Interviewer: The target is a bacterial peptidase A2 domain-containing protein: MRIDGQWLVCDDGVIRPVISGEIQAANGSWEKSEFLVDTGADRTVFSAATLARLGLQPSVVHGGLSGVGGMASAVIVDTRMRLTREGAGKVVFRGQYAAVTELEALDISVLGRDITGLFAVIVDQLHDVVCLLGQRHRYRIEQD

The starting design is a 72-residue minibinder: MERRREVVFERRSGDMEATLIREDGEIVLQLTFADFSLEVEIEDDDDEDDEEVREEAEDLIDAFERMARRLQ

A model of the two together, with the target as the first chain:
């Protein structure tokens, strides 16, 4: 399985590695979203703007979330995230995802290791590549 | 047959639980490690045989367990 992303020119003019996908809203519709590929994030975190579009009923997280709970308010939502695999197929990840409730905490949702940890992650700005590779894909690092 | 649900296999080892389900043209893999859970839904492709589907699922189970151990 291969999931392709892109180097996106954001509103601030900075180019960031993103994967485009969809998140299932409370009414069952699929909301388009961009996810920053962030290998430093333990969890996928939705921006407050994204959370507001979903209309989901969040749950209170007792004990807080590591790395987010001390500085920014966060909630947990149980929903589906849908990504496009090679050949235009869909893969759906249902799980519990974090979301920030303050707009200034995140400009863009982040895709954390709770999803990217299933794959080999390639983030290559030199060649304009962003992708997630399943374990059956093979690659070789060669030096000439 | 409008509704078919088949549990293809179940695997339990320590904190890890995995269930592979074939349901109405979809493959559903239910994964739990301790308090962390994930469900992966993939279109069941008629061009893939059962062994190929099972191998991909086993690869995802192993990847999930390694990831979940590092996140716990």
């Amino acid at each position: 399985m291969r999931i392709d992303g892109q180097w996106l020119v954001c509103d601030d003019g900075v180019i960031r590695p993103v994967i485009s996908g969809e998140i299932q809203a409370a009414n069952g519709s699929w909301e388009k979203s961009e996810f920053l590929v962030d290998t430093g994030a333990d969890r996928t975190v939705f921006s407050a703007a994204t959370l507001a579009r979903l209309g989901l009923q969040p749950s209170v997280v007792h004990g807080g979330l590591s790395g987010v709970g001390g500085m920014a308010s966060a909630v947990i939502v149980d929903t589906r995230m849908r990504l496009t695999r090679e050949g235009a197929g869909k893969v759906v990840f249902r799980g519990q995802y974090a979301a920030v409730t303050e707009l200034e905490a995140l400009d863009i949702s982040v895709l954390g290791r709770d999803i990217t940890g299933l794959f080999a992650v390639i983030v290559d700005q030199l060649h304009d590549v962003v992708c997630l590779l399943g374990q059956r894909h093979r690659y070789r690092i060669e030096q000439d | 047959m409008e509704r078919r649900r088949e549990v293809v296999f179940e695997r339990r080892s320590g904190d890890m639980e995995a269930t592979l389900i074939r349901e109405d043209g979809e493959i559903v893999l239910q994964l739990t490690f301790a308090d962390f859970s994930l469900e992966v839904e993939i279109e069941d492709d008629d061009d893939e045989d059962d062994e190929e589907v099972r191998e991909e699922a086993e690869d995802l189970i192993d990847a999930f367990e390694r990831m979940a151990r590092r996140l716990q």

Where do they meet?

Designer: The binder's fourth strand pairs with the target's strand at Val92 and Arg94, while its helix covers the target's Leu118 and the loop bearing Arg113 and Asp114. All structures and binding outcomes here are computed, not measured. Mutations are always in the binder, and the residues they contact are the target's. Each variant is compared with the parent, the best design so far.

Interviewer: Take Glu56Asn with Leu60Trp, both in the helix. Glu56 grazes Met1 and Arg85, and Leu60 grazes Leu118. Tell me if the pair compromises binding.

Designer: It doesn't; predicted binding strengthens, and this becomes the parent. Asn56 has no steady contact, but Trp60 reaches Met1, Val91, Phe93, Leu118 and Phe119. Its broad ring probably fills a hydrophobic patch, though neither mutation is tested alone.

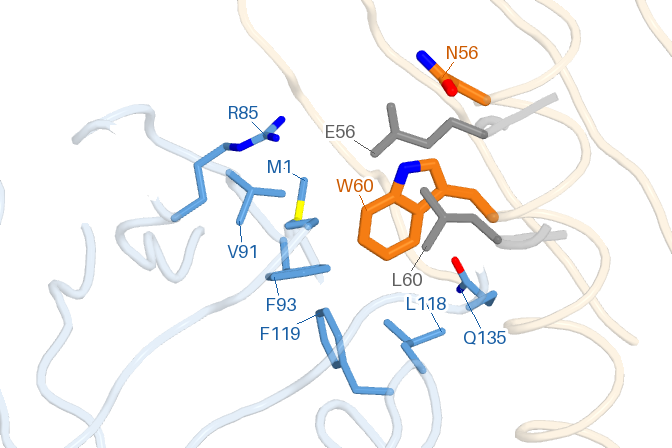
Leu60Trp and Glu56Asn near the target's Met1, Phe93 and Leu118, with old side chains gray, new ones orange and target residues blue. Dashes in these pictures mark polar contacts in a single prediction; only those that persist from model to model count as bonds in the text.

Interviewer: Leu38, in the strand, rests on Phe93, and Met67, in the helix, covers Arg113, Asp114, Gly117 and Leu118. Quick sanity check on Leu38Tyr with Met67Glu: gain, loss, or wash?

Designer: A large predicted loss. The complex cannot be modelled reliably, so contacts offer no explanation.

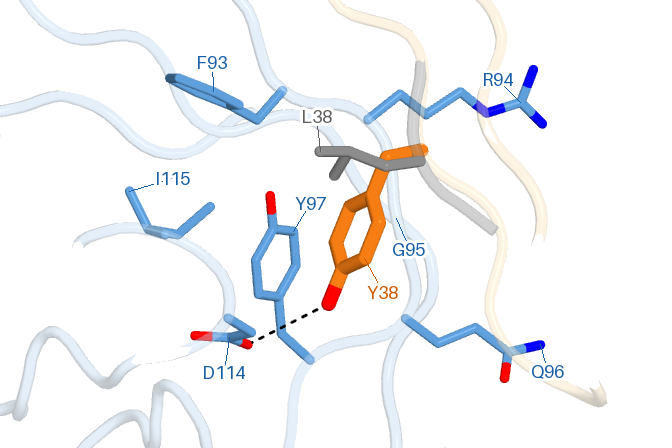
Leu38Tyr beside the target's Phe93, Tyr97 and Ile115.

Interviewer: Next is Leu38Phe with Glu41Gln. Leu38 contacts Phe93, while Glu41, further along the strand, forms a salt bridge with Arg80 and both packs and pairs backbones with Val92. Say what these do to the interaction.

Designer: They loosen it in the prediction. Gln41 keeps only the backbone bond. Phe38 adds Ile115 and Leu118, but the binder's Phe64 loses Leu118, so the ring may crowd its neighbor.

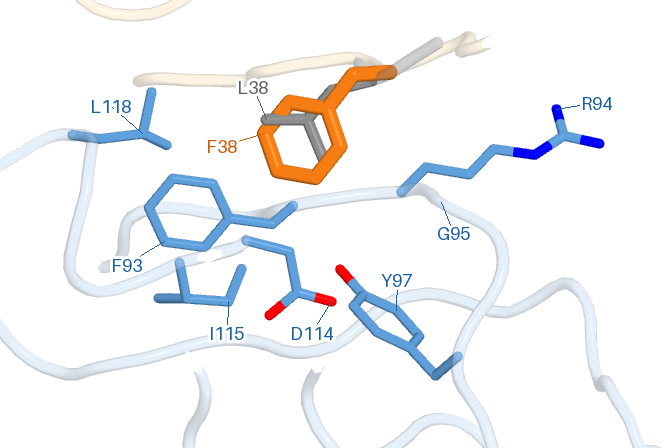
Leu38Phe near the target's Phe93, Ile115 and Leu118.

Interviewer: The strand's Glu39 packs and pairs backbones with Arg94, and Met67 stretches from Arg113 to Leu118. Does Glu39Asp with Met67Phe improve complementarity?

Designer: No, predicted binding worsens sharply. Asp39 retains just the backbone bond. Phe67 misses Gly117 and Leu118, and the binder's Leu71 loses Asp42 and Arg113. A rigid ring probably fits here less well than flexible methionine.

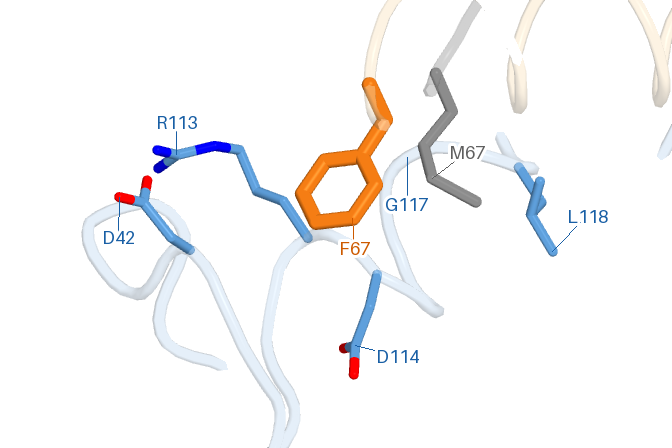
Met67Phe with the target's Arg113, Asp114, Gly117 and Leu118.

Interviewer: Neither Phe9, in the first strand, nor Arg66, in the helix, steadily touches the target. Tell me if Phe9Lys with Arg66Glu compromises binding.

Designer: Yes, severely, by the prediction. Neither new residue makes steady contact, yet the binder's Trp60 loses Phe93. The cause may be indirect, such as lysine disturbing the binder's own hydrophobic packing.

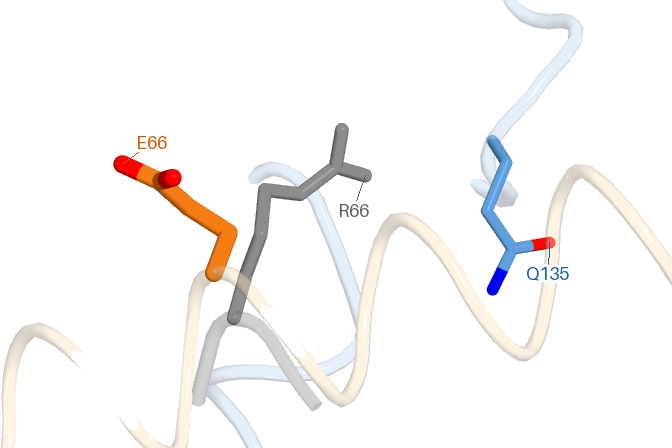
Arg66Glu with the target's Gln135.

Interviewer: The strand's Phe36 lies against Asp114, and Glu41 bridges to Arg80. Phe36Tyr with Glu41Asp: gain, loss, or wash?

Designer: A predicted loss. Tyr36 only brushes Arg43 and Asp114. Asp41 keeps Val92 but seems too short to reach Arg80. Either mutation could be responsible.

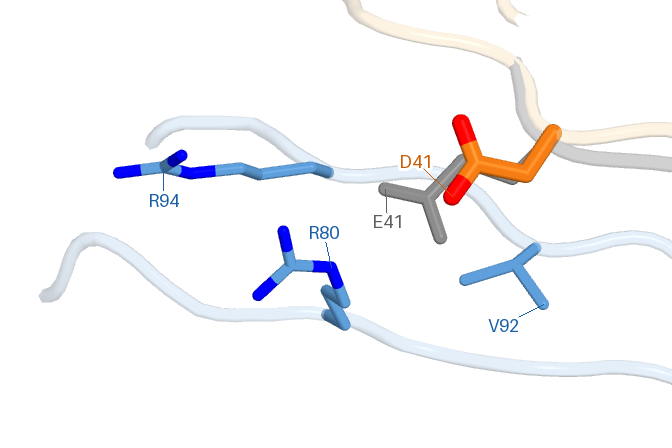
Glu41Asp with the target's Arg80, Val92 and Arg94.

Interviewer: Leu38 sits on Phe93, and Leu71, at the helix's end, touches Asp42, Arg113 and Asp114. Say what Leu38Phe with Leu71Ile does.

Designer: It loosens the modelled interaction. Ile71 gives up Asp42, while Phe38 spreads from Phe93 to Arg94, Gly95, Tyr97, Ile115 and Leu118. Both Phe38 variants fall behind, suggesting that its extra contact is a poorer fit.

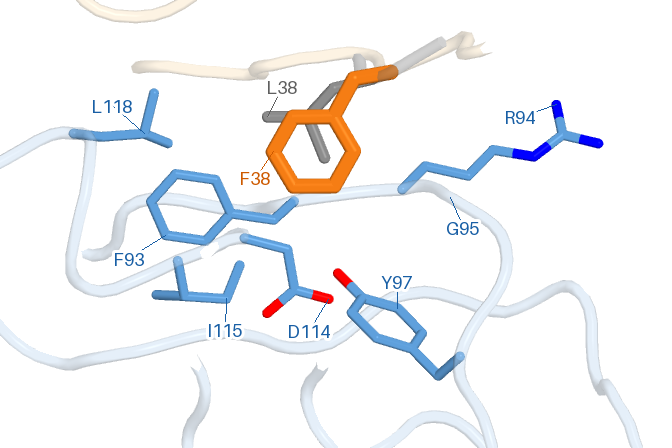
Leu38Phe among the target's Phe93, Gly95, Tyr97 and Ile115.

Interviewer: With Glu39 on Arg94 and Leu71 on Asp42, Arg113 and Asp114, does Glu39Asp with Leu71Arg improve complementarity?

Designer: No, predicted binding is essentially unchanged, and the parent stays. Asp39 keeps the backbone bond. Arg71 hydrogen-bonds to Asp42's backbone but approaches the positive Arg43, effects that may cancel. Since Asp39 is tolerated here, Phe67 looks the likelier cause of the earlier drop.

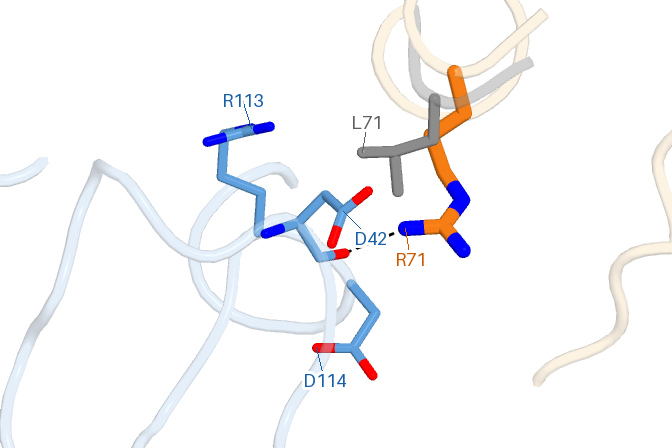
Leu71Arg with the target's Asp42, Arg113 and Asp114.

Interviewer: Glu41 holds Arg80 and Val92, and Leu71 has those same loop contacts. Tell me if Glu41Met with Leu71Tyr compromises binding.

Designer: Yes, predicted binding suffers. Met41 keeps Val92 but loses Arg80. Tyr71 hydrogen-bonds to the backbones of Asp42 and Asp114 but leaves Arg113. The new bonds apparently don't repay what is lost.

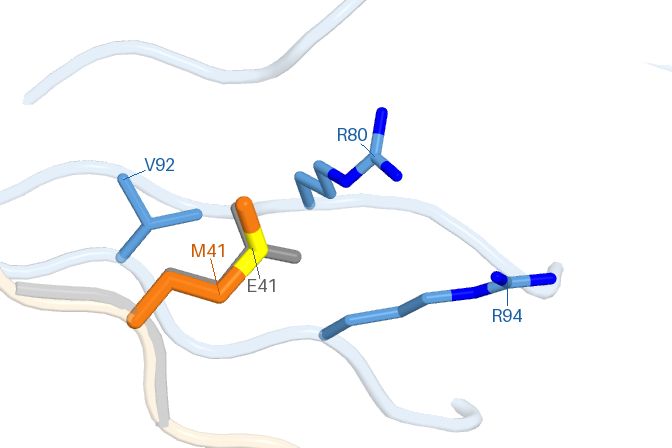
Glu41Met with the target's Arg80, Val92 and Arg94.

Interviewer: In the helix, Asp59 touches Gln135 and forms a salt bridge with Arg136, and Met67 spans Arg113 to Leu118. Quick check on Asp59Ser with Met67Glu: gain, loss, or wash?

Designer: A predicted wash. Ser59 merely grazes Gln135, while Glu67 packs against Arg113 and Gly117 and gains a salt bridge to Arg113, perhaps compensating. That points to Tyr38 as the earlier problem alongside Glu67.

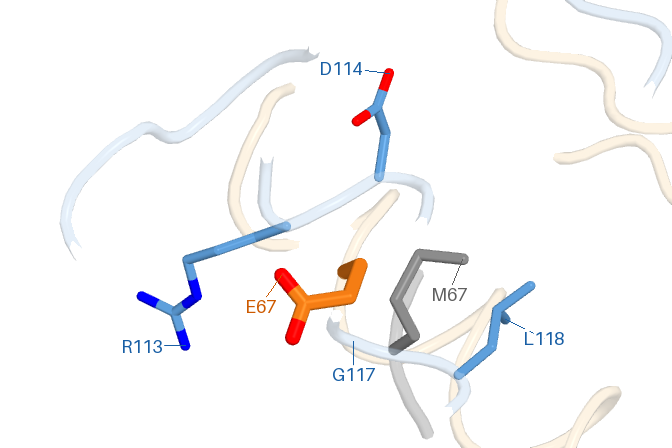
Met67Glu with the target's Arg113, Gly117 and Leu118.

Interviewer: The helix's Phe64 rests on Leu118, and Leu71 on Asp42, Arg113 and Asp114. Say what Phe64Met with Leu71Phe does.

Designer: It greatly loosens the predicted interaction. Met64 still meets Leu118, but Phe71 has no steady contact. The helix may sit less securely, through either mutation.

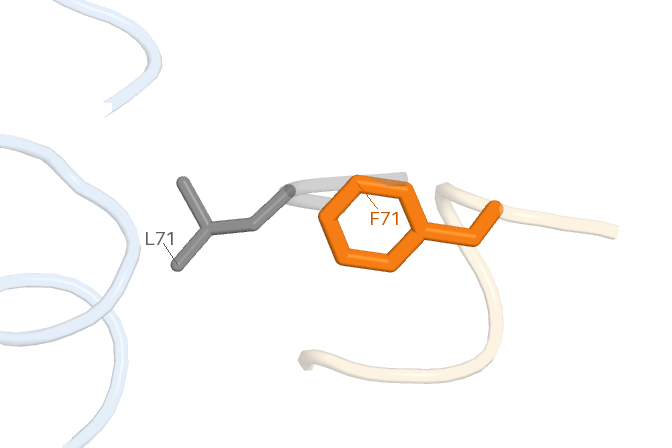
Leu71Phe, with the old binder laid onto the new pose and no target residue close enough to draw.

Interviewer: Starting again from Glu41 on Arg80 and Val92, and Phe64 on Leu118, does Glu41Arg with Phe64Met improve complementarity?

Designer: No, predicted binding is much worse. Arg41 keeps only its backbone bond, and Arg80 may repel it. Met64 retains Leu118, but the binder's Leu38 and Trp60 both lose Phe93, suggesting a disturbed hydrophobic cluster.

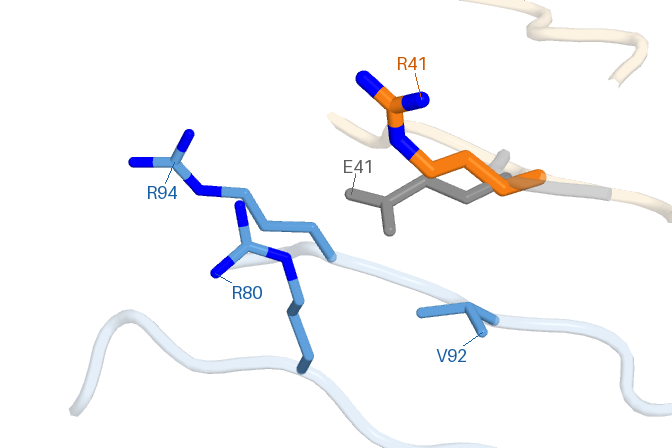
Glu41Arg with the target's Arg80, Val92 and Arg94.

Interviewer: Glu39 contacts Arg94, and Phe64 contacts Leu118. Tell me if Glu39Gln with Phe64Leu compromises binding.

Designer: Yes, heavily, in the model. Gln39 keeps the backbone bond without the packing, and Leu64 still touches Leu118. Every variant replacing Phe64 falls far behind, so its ring may brace the binder's helix, although it never changes alone.

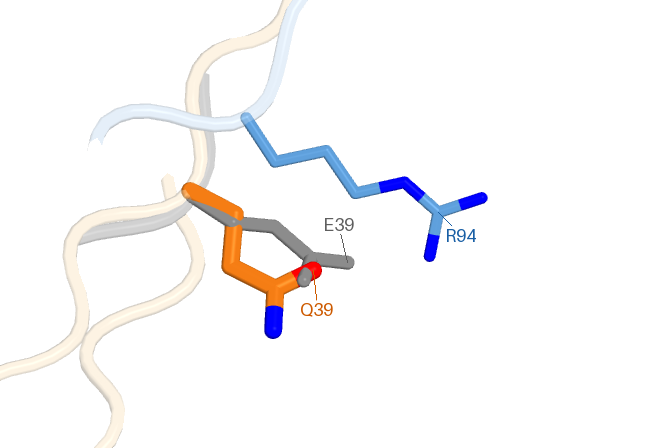
Glu39Gln with the target's Arg94.

Interviewer: Asp59 meets Gln135 and Arg136, and Leu71 meets Asp42, Arg113 and Asp114. Asp59Tyr with Leu71Ile: gain, loss, or wash?

Designer: A wash, as computed. Tyr59 packs against Gln135 and Arg136, so the salt bridge seems dispensable. Ile71 loses Asp42 with little apparent cost, which adds to the suspicion of Phe38 in their earlier pairing.

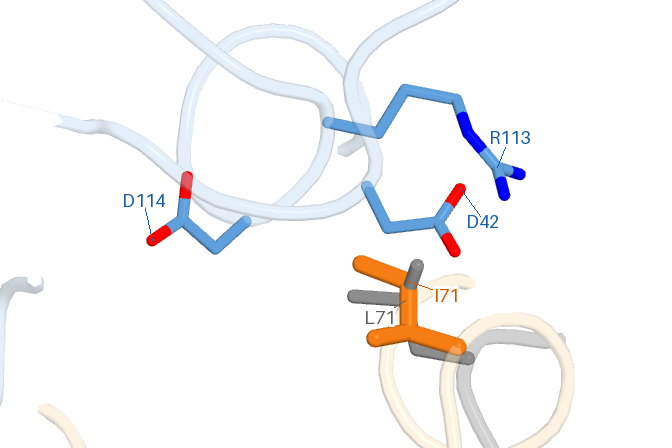
Leu71Ile with the target's Asp42, Arg113 and Asp114.

Interviewer: The strand's Val40 touches Phe93, and the helix's Ala63 touches Leu118 and Gln135. Say what Val40Tyr with Ala63Lys does.

Designer: It loosens the predicted interaction markedly. Tyr40 reaches both Phe93 and Leu118, while Lys63 only skims Leu118, Gly134 and Gln135. The added bulk probably hinders a close approach.

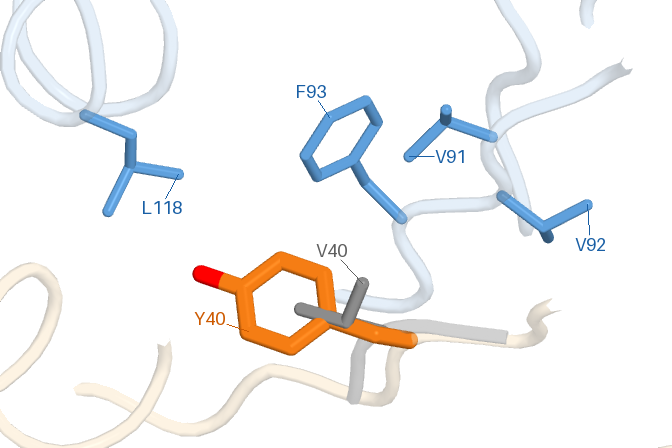
Val40Tyr with the target's Phe93 and Leu118.

Interviewer: Glu41 forms a salt bridge with Arg80, and Asp59 with Arg136. Does Glu41Gln with Asp59Pro improve complementarity?

Designer: Yes, predicted binding improves, and this becomes the parent. Both bridges go: Gln41 keeps its backbone bond to Val92, and Pro59 packs against Gln135 and Arg136. Proline usually strains a helix, but here its compact ring may suit the target's loop. The contacts don't fully explain the gain.

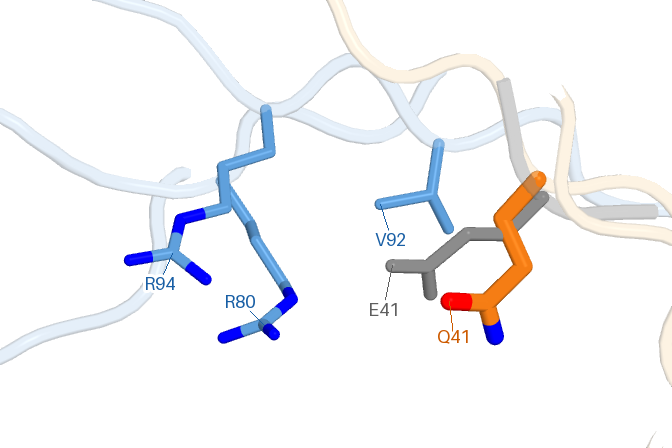
Glu41Gln with the target's Arg80, Val92 and Arg94.

Interviewer: In the strand, Val40 lies on Phe93 and Glu43 grazes Lys90. Tell me if Val40Ile with Glu43Val compromises binding.

Designer: Yes, predicted binding weakens. Ile40 keeps Phe93, and Val43 packs and pairs backbones with Lys90. However, the binder's Phe64 loses Leu118, and its Asn56 loses a hydrogen bond that the parent makes to Arg136. The strand may gain contact at the helix's expense.

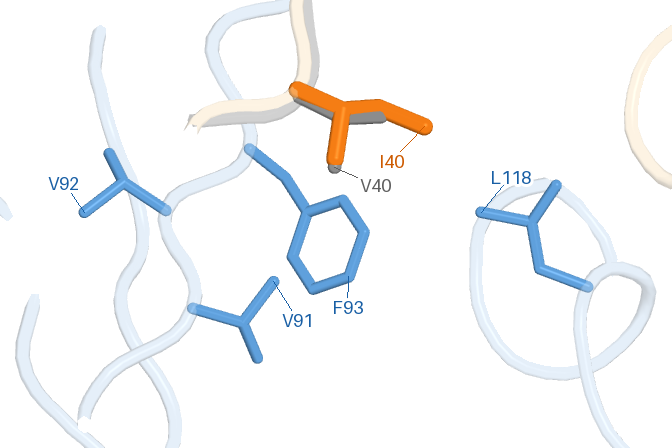
Val40Ile with the target's Val91, Phe93 and Leu118.

Interviewer: Glu43 skims Lys90, and Pro59 rests on Gln135 and Arg136. Glu43Val with Pro59Asp: gain, loss, or wash?

Designer: A predicted loss, although Val43 again pairs with Lys90 and Asp59 restores the Arg136 salt bridge. Proline may fit better, or removing the negative charge near Lys90 may hurt; both Val43 variants do worse.

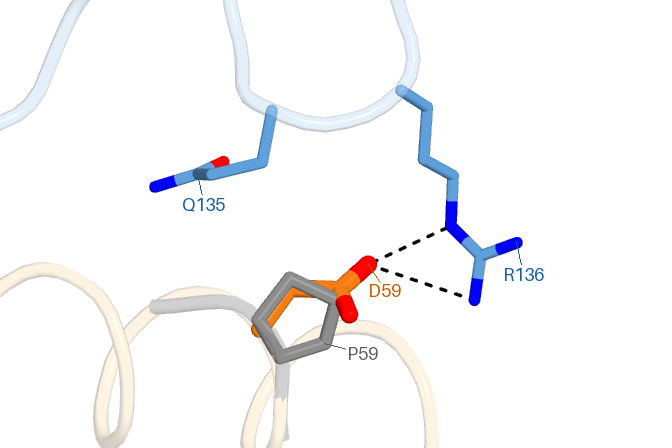
Pro59Asp with the target's Gln135 and Arg136.

Interviewer: Leu38 touches Phe93, and Leu71 touches Asp42, Arg113 and Asp114. Say what Leu38Ile with Leu71Glu does.

Designer: It loosens the modelled interaction. Ile38 keeps Phe93, and Glu71 forms a salt bridge with Arg113 but sits near the negative Asp42. That repulsion, or isoleucine's different branching, may be the cost.

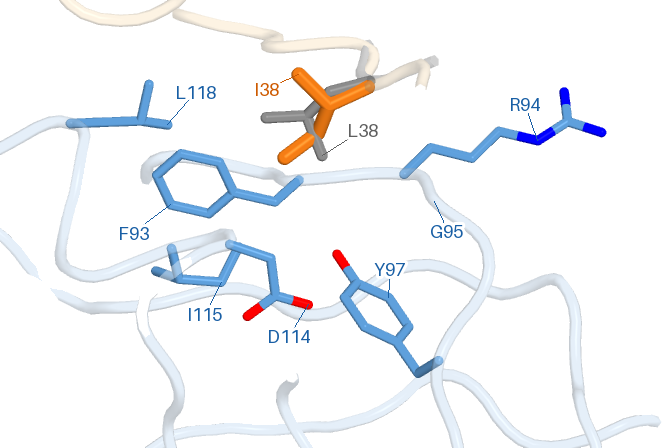
Leu38Ile with the target's Phe93, Tyr97 and Ile115.

Interviewer: Which design comes out best?

Designer: The one carrying Glu41Gln, Glu56Asn, Asp59Pro and Leu60Trp, which is predicted to bind better than the start and has a confidently modelled interface: MERRREVVFERRSGDMEATLIREDGEIVLQLTFADFSLEVQIEDDDDEDDEEVRENAEPWIDAFERMARRLQ

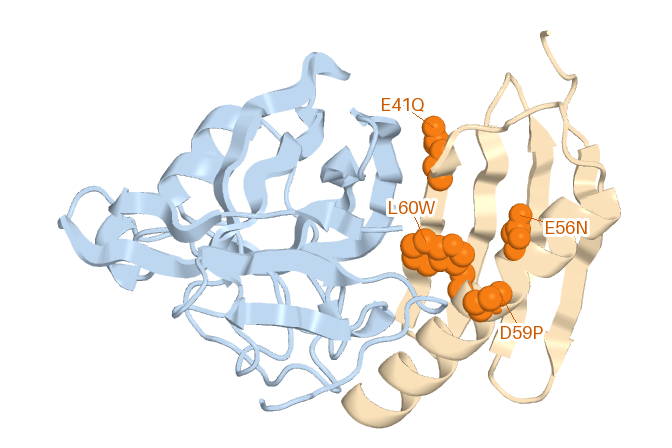
The final complex, with the target pale blue, the binder pale orange and side chains that differ from the start as orange spheres.

Interviewer: So what does this target want from a binder?

Designer: The predictions favor backbone pairing from binder positions 39 and 41 to the target's Arg94 and Val92, beside a hydrophobic cluster over its Phe93 and Leu118. On the binder, that means a broad tryptophan at 60, phenylalanine at 64, and modest side chains at Leu38, Val40 and Ala63. Phe36, flexible Met67 and Leu71 cover the area around the target's Asp114, though 67 also tolerates glutamate, and 71 isoleucine or arginine. Gln41 with Pro59 is favored over the original salt bridges.

The predictions argue against aromatic rings at binder positions 38, 40, 67 and 71, positive charges at 41 and 63, valine at 43, and changing Phe9 and Arg66 together. Because mutations come in pairs, these single-position preferences remain inferences.